User: The target is a bacterial PemK family transcriptional regulator: MAGLICRGEIRWYKFSKPDKKRPVLVLTRATHIEYLKTVTVAPITSAIREVPSQVHLSIEDGLQNDCVVNLDHLRTVEKSHLGSLIATLSNDRLVEIKIAILYALGF

The starting nanobody, numbered sequentially, is: QVQLVESGGGSVQAGGSLRLSCAASGTTYLRVYEGWFRQAPGKEREGVAALNLISGRTYYADSVKGRFTVSLDNAKNTVYLQMNSLKPEDTALYYCAASLGSYYNRLSPSLYDYWGQGTQVTVSA

Backbone model:
Amino acid sequence: MAGLICRGEIRWYKFSKPDKKRPVLVLTRATHIEYLKTVTVAPITSAIREVPSQVHLSIEDGLQNDCVVNLDHLRTVEKSHLGSLIATLSNDRLVEIKIAILYALGF
Amino acid sequence: QVQLVESGGGSVQAGGSLRLSCAASGTTYLRVYEGWFRQAPGKEREGVAALNLISGRTYYADSVKGRFTVSLDNAKNTVYLQMNSLKPEDTALYYCAASLGSYYNRLSPSLYDYWGQGTQVTVSA
């Protein structure tokens, strides 16, 4: 069984198509996440495009290389299919994520 | 939208100091960076300094490191640029700007969405 999954965690996840193992950022709110079967995540990719819907991450965030969280590609995934923990974003970084989400969704 | 108003420009002799202010207002305040840019006559607009409004981290062009300091007064929603040890080559029209994105290239003018009108800084020999 998956252990406790928390918002702001970056975990491995294998997408079925294209079938590639990639990091994802867990976005689902903390107050209900333990009761949910699925969670919302955003993929992390090395394809940096410098747009407001992406948030730049680096070694300072616990990643090995410069990359971005892509808030244009939000996904719903099975919580039990999330892999091992890579890093946890700070609260400040999650505020930057919030801004990118609002931009990506047009709020 | 965000509205940005610069103030504090003026004339000083080389070695002097000036403090620029950028007051932000408007109905949308969700910004990641505020930055300072400058454009001298006949030259391209260039990044001077940037401040991450969330983390407080600062970034500077090599030409101003150690001389310029950017800071935020949250209570006034105002960003300051303290310019010390000014040189004639610092003469330019100075702009503040705001960006919605968490970018790699924090001093690139093309990544900033909102701009002030500019304030003139003149440094005489």

All structures and binding effects here are predictions, not measurements, and may be mistaken.

What does Y103->Q in the binder's CDR3 do?

Reply: Predicted affinity decreases sharply. The tyrosine lies against the target's loop residues E50, V51 and P52, and with glutamine the complex has no reliable pose. A flexible amide probably cannot replace a broad ring on that surface.

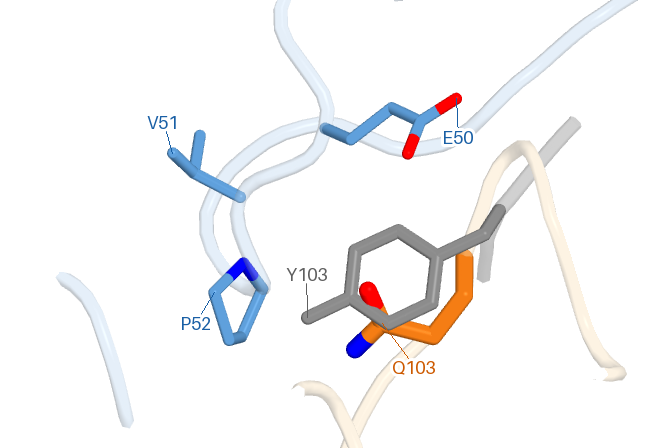
Y103->Q near target E50, V51 and P52, with the old side chain gray, the new one orange and target residues blue. Only one of the repeated predictions is pictured each time, with dashes for its possible hydrogen bonds; the text goes by what most predictions agree on, which may be fewer bonds.

User: And its neighbor, Y104->V?

Reply: This design is predicted to bind far worse. Y104 packs against target H56 and D66 and forms a backbone hydrogen bond with E50. Valine leaves the binder's placement uncertain, perhaps because it is too short to reach H56 and D66.

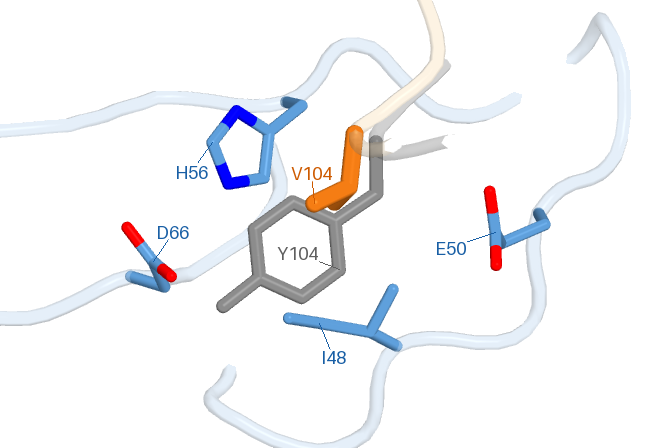
Y104->V near target I48, E50, H56 and D66.

User: What about S102->L, also in CDR3?

Reply: The modelled interaction gets much weaker. The serine sits against target V55, hydrogen-bonds to E96 and pairs backbone to backbone with H56. No dependable pose emerges with leucine, which lacks the hydroxyl and may crowd that pairing.

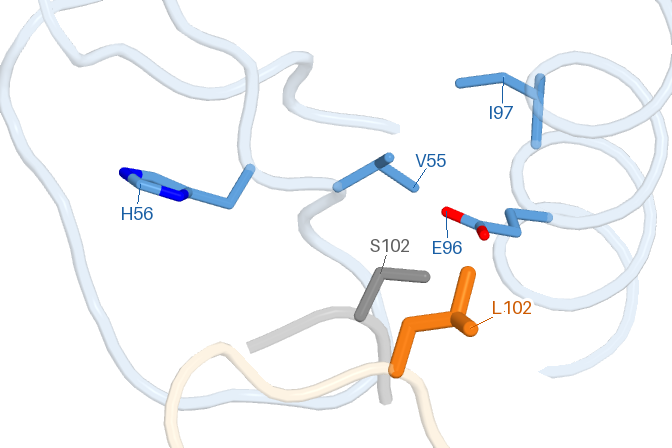
S102->L near target V55, H56, E96 and I97.

User: Suppose it is S102->E instead?

Reply: Predicted affinity again drops steeply, and the pose is unresolved. Glutamate would put a longer, negative side chain where serine hydrogen-bonds to the target's acidic E96, so both size and charge may count against it.

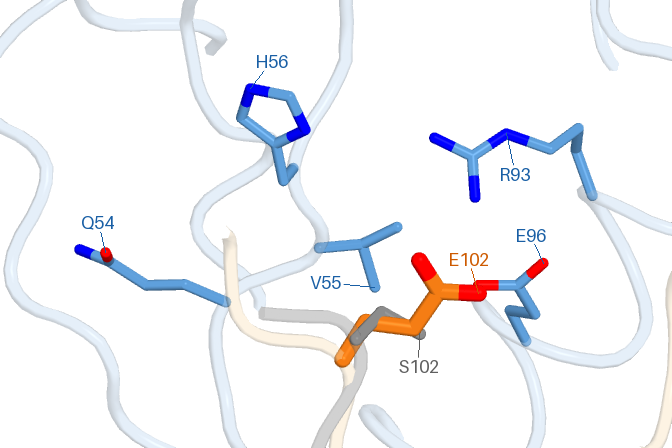
S102->E laid onto the earlier design's pose, near target Q54, V55, H56, R93 and E96.

User: What happens with Y29->D and L30->F in CDR1, plus R57->K in CDR2?

Reply: This design is predicted to bind more tightly and becomes the best design so far. L30 touches target I99, whereas F30 also reaches L102 on the same helix. K57 keeps arginine's salt bridge with target E60, and neither residue at 29 makes steady contact. Wider hydrophobic coverage is a plausible reason, but no single swap can be credited. All three carry forward.

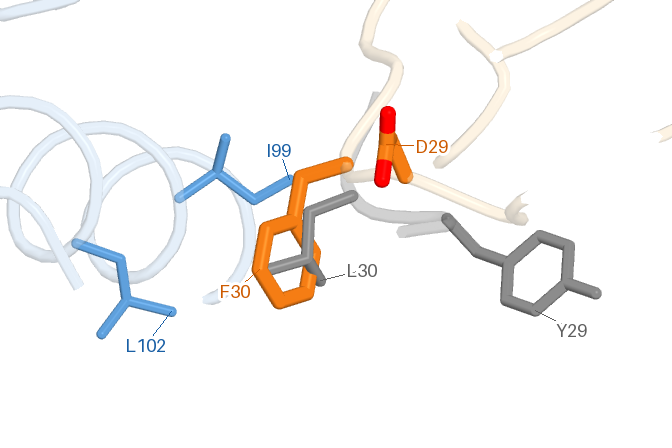
L30->F and Y29->D, with target I99 and L102.

User: Building on that, how about Y103->N, Y104->F and N105->D?

Reply: The modelled interaction gets far weaker, with no trustworthy pose. The binder gives up the ring against target E50 and V51 and the hydroxyl of the tyrosine beside H56 and D66. It also places an acid where N105 hydrogen-bonds to E50. Any of these could contribute.

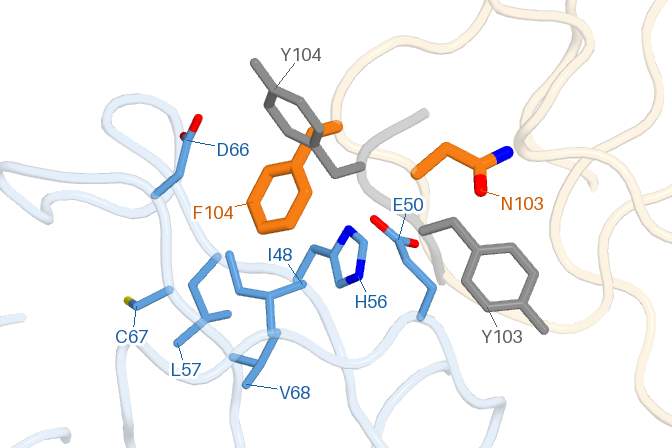
Y104->F and Y103->N near target I48, E50, H56, L57, D66, C67 and V68.

User: And Y103->Q with R106->G and L111->T?

Reply: The design is predicted to bind much more weakly and cannot be placed with confidence. In the best design so far, R106 only grazes target H56, while L111 rests against E50. Y103->Q is already very costly alone in the starting design, so this says little about the other two swaps.

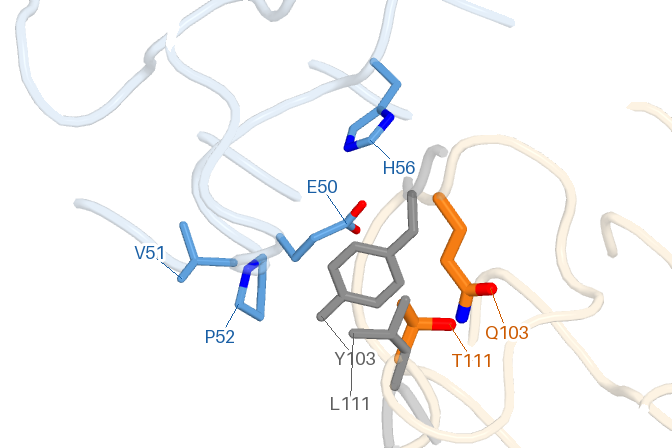
Y103->Q and L111->T near target E50, V51, P52 and H56.

User: What does F30->M do?

Reply: Predicted affinity is about unchanged. Methionine covers target I99 and L102 as phenylalanine does, which suggests that this patch suits a long hydrophobic side chain, aromatic or not. F30 stays.

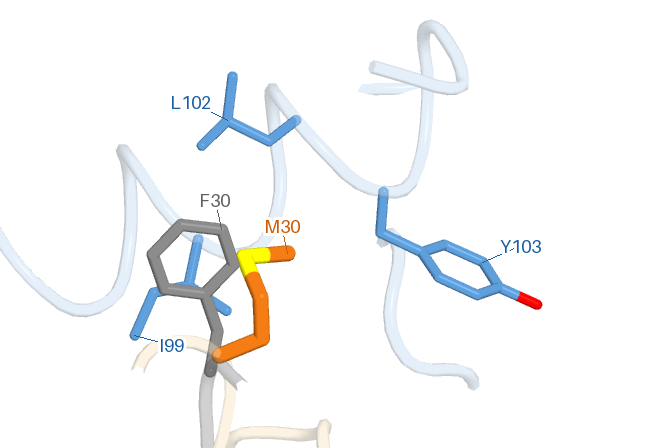
F30->M near target I99, L102 and Y103.

User: How do Y103->S, Y104->Q and L111->E fare together?

Reply: They bring a large decrease in predicted affinity, and no pose is convincing. Both rings go, one from target E50 and V51, the other from H56 and D66. The leucine against E50 also becomes a potentially repulsive acid. These effects cannot be separated.

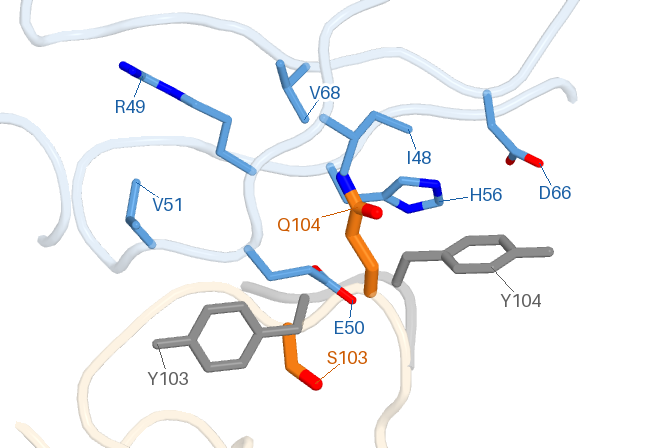
Y103->S and Y104->Q laid onto the earlier design's pose, near target I48, R49, E50, V51, H56, D66 and V68.

User: What about S55->D in CDR2?

Reply: It is predicted to bind worse. The serine only brushes target D92, while aspartate packs against it and comes close to E96. Repulsion from this acidic helix face likely outweighs the added contact.

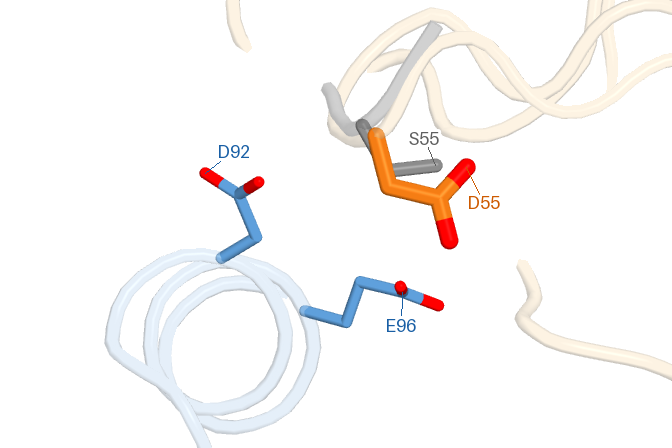
S55->D near target D92 and E96.

User: And Y103->G?

Reply: The modelled interaction gets much weaker, and the binder's position is uncertain. Glycine offers no side chain to cover target E50 and V51, and it may also loosen CDR3.

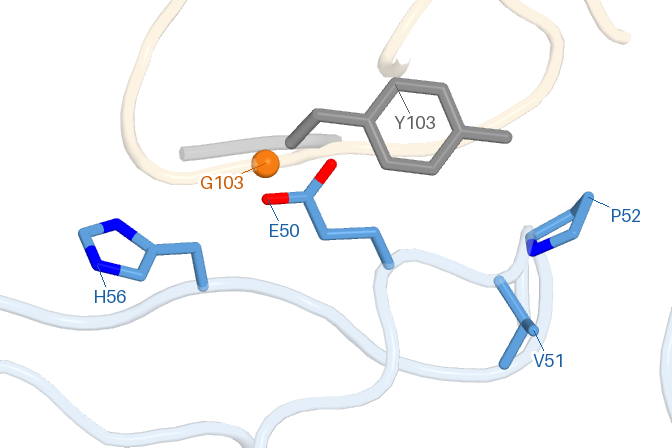
Y103->G near target E50, V51, P52 and H56.

User: What does Y104->R do?

Reply: Predicted affinity increases, making this the best design so far. Arginine keeps tyrosine's packing against target H56 and D66 and adds a salt bridge with D66, while binder L100 now rests on target P52. The backbone hydrogen bonds from binder positions 104 and 105 to E50 are lost, but the new charge pair probably more than compensates. Unlike valine, arginine is long enough to span this site.

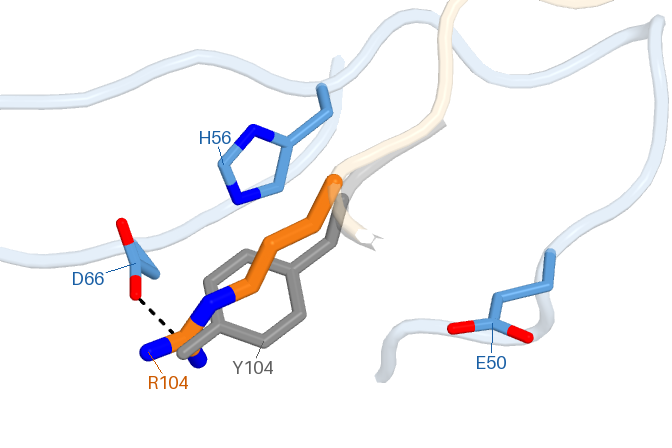
Y104->R near target E50, H56 and D66.

User: With R104 in place, how about Y103->K?

Reply: This design is predicted to bind far more weakly. Lysine hydrogen-bonds to the backbone of target E50 but loses the ring's packing on E50 and V51. Binder R104 switches its salt bridge from D66 to E50, and S102 loses its backbone pairing with H56. The tyrosine therefore seems to help hold its neighbors in position.

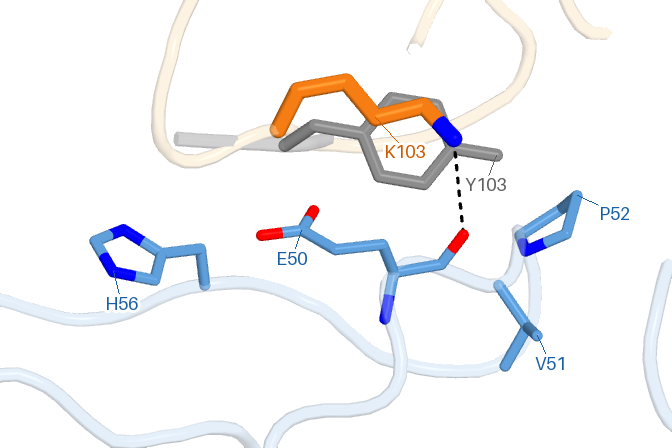
Y103->K near target E50, V51, P52 and H56.

User: And Y103->N alone?

Reply: Predicted affinity falls a long way, with no reliable pose. Like glutamine, glycine and lysine, asparagine lacks the flat aromatic face that target E50 and V51 appear to favor.

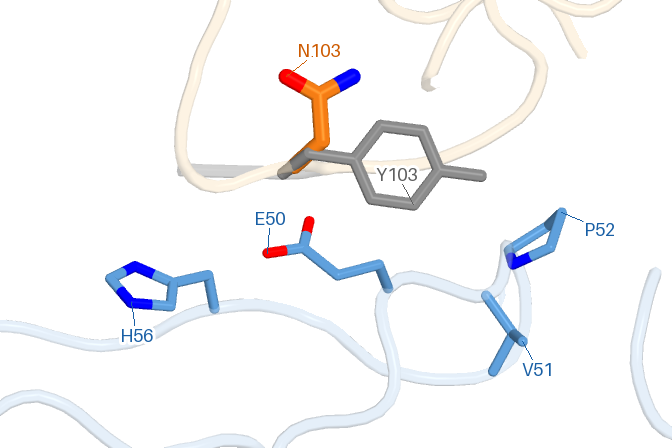
Y103->N near target E50, V51, P52 and H56.

User: What happens with V32->Y in CDR1, together with S102->W and R104->K?

Reply: The combination is predicted to bind much worse, and no clear arrangement emerges. V32 fits against target E96 and I99, and S102 against V55, H56 and E96, so large rings may overfill both spots. Lysine retains the charge that R104 offers D66, and its own effect is unknown.

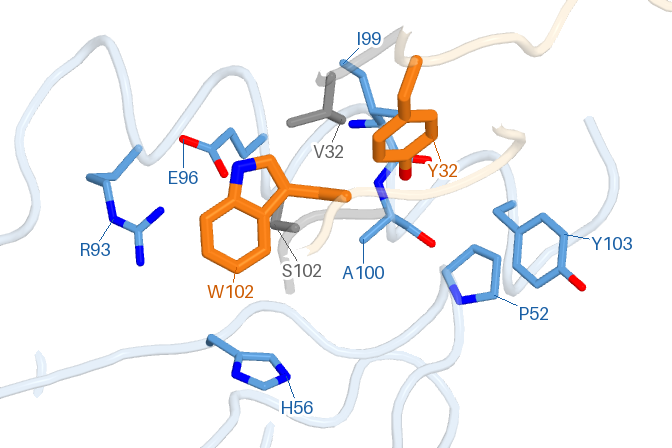
S102->W and V32->Y near target P52, H56, R93, E96, I99, A100 and Y103.

User: How about F30->P, L100->M and N105->V?

Reply: The modelled interaction weakens greatly, and the pose is in doubt. In the best design so far, F30 contacts target L102, L100 contacts P52, and N105 only skims E50. Proline could distort CDR1 and valine removes a polar group, but neither they nor methionine can be singled out.

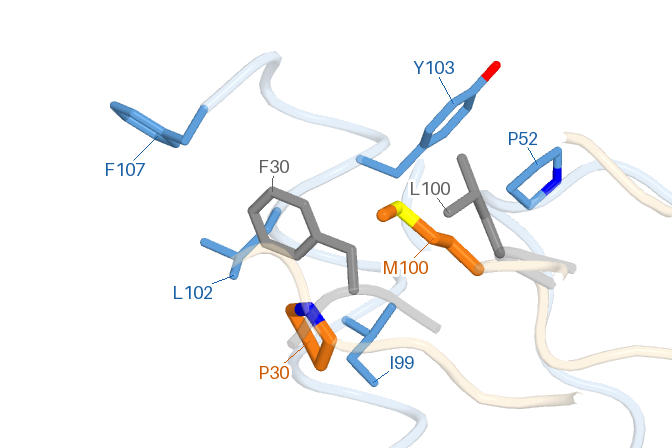
F30->P and L100->M laid onto the earlier design's pose, near target P52, I99, L102, Y103 and F107.

User: What does I54->L in CDR2 do?

Reply: It causes a large drop in predicted affinity. Isoleucine nestles against target D92, V95 and E96, and leucine yields no dependable pose. Branching shape may matter, but the contacts do not explain so big an effect.

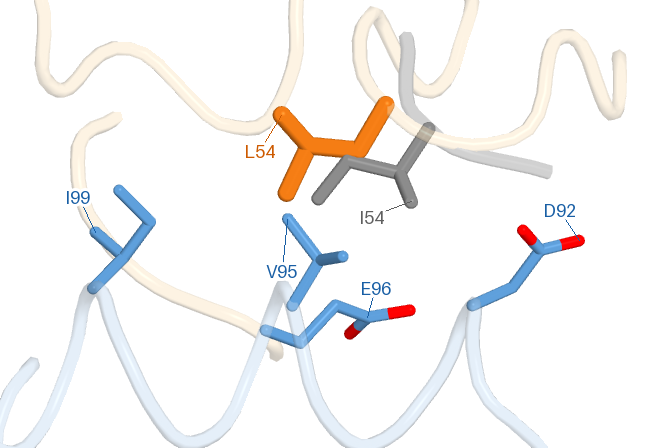
I54->L near target D92, V95, E96 and I99.

User: And L100->I in CDR3?

Reply: This design is predicted to bind better and becomes the best design so far. Isoleucine keeps leucine's contact with target P52 and adds the target's own Y103. Binder R104 and N105 also regain their backbone hydrogen bonds with E50, suggesting that the branching near the backbone helps seat the loop.

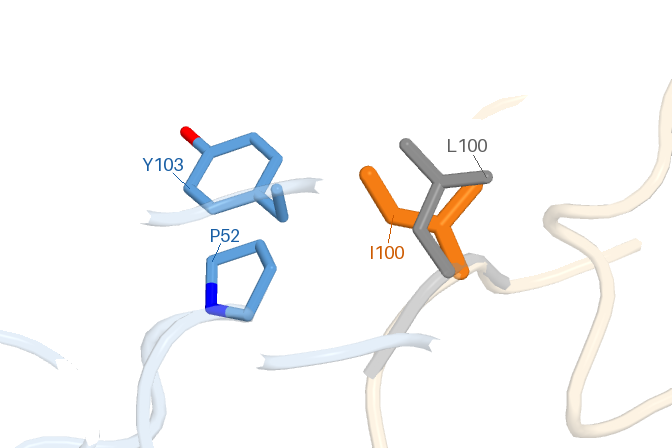
L100->I near target P52 and Y103.

User: What about G101->H next door?

Reply: Predicted affinity decreases sharply, and the complex has no credible pose. Glycine has only a glancing contact with target P52, so lost contact explains little. The loop may need its small size or backbone freedom.

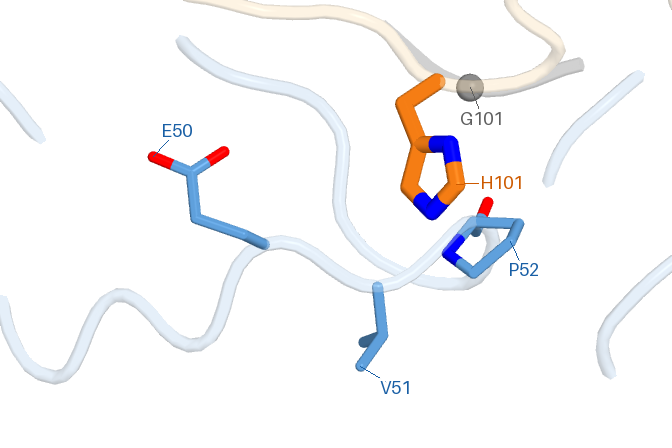
G101->H near target E50, V51 and P52.

User: Which design is best overall?

Reply: It is the one carrying Y29->D, L30->F, R57->K, L100->I and Y104->R. It is predicted to bind far more tightly than the start, with a confidently modelled interface.

Its sequence is: QVQLVESGGGSVQAGGSLRLSCAASGTTDFRVYEGWFRQAPGKEREGVAALNLISGKTYYADSVKGRFTVSLDNAKNTVYLQMNSLKPEDTALYYCAASIGSYRNRLSPSLYDYWGQGTQVTVSA

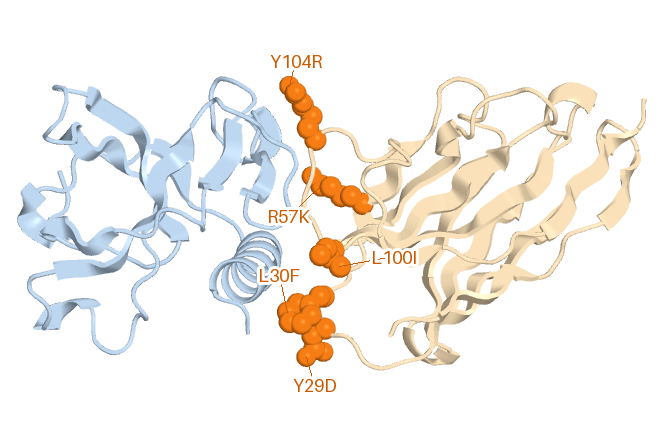
The whole final complex, with the target pale blue, the binder pale orange and side chains that differ from the start as orange spheres.

User: What does this target want from a binder?

Reply: The predictions favor a closely fitted CDR3. That means isoleucine at 100 against target P52 and Y103, glycine at 101, and a small serine at 102 hydrogen-bonding to H56 and E96. They also favor tyrosine at 103 over target E50, V51 and P52, and a long, positive arginine at 104 for D66. Binder N105 and L111 complete the contact with E50, though neither is varied alone.

Along the target's helix, the favored design has phenylalanine at 30 on I99 and L102, where methionine does about as well. Binder V32 and I54 pack on the same helix, N52 hydrogen-bonds to E96, and a positive residue at 57 pairs with target E60.

The predictions argue against replacing the binder's Y103 ring, enlarging 101 or 102, shortening 104 to valine, exchanging I54 for leucine, or placing acids near target D92 and E96.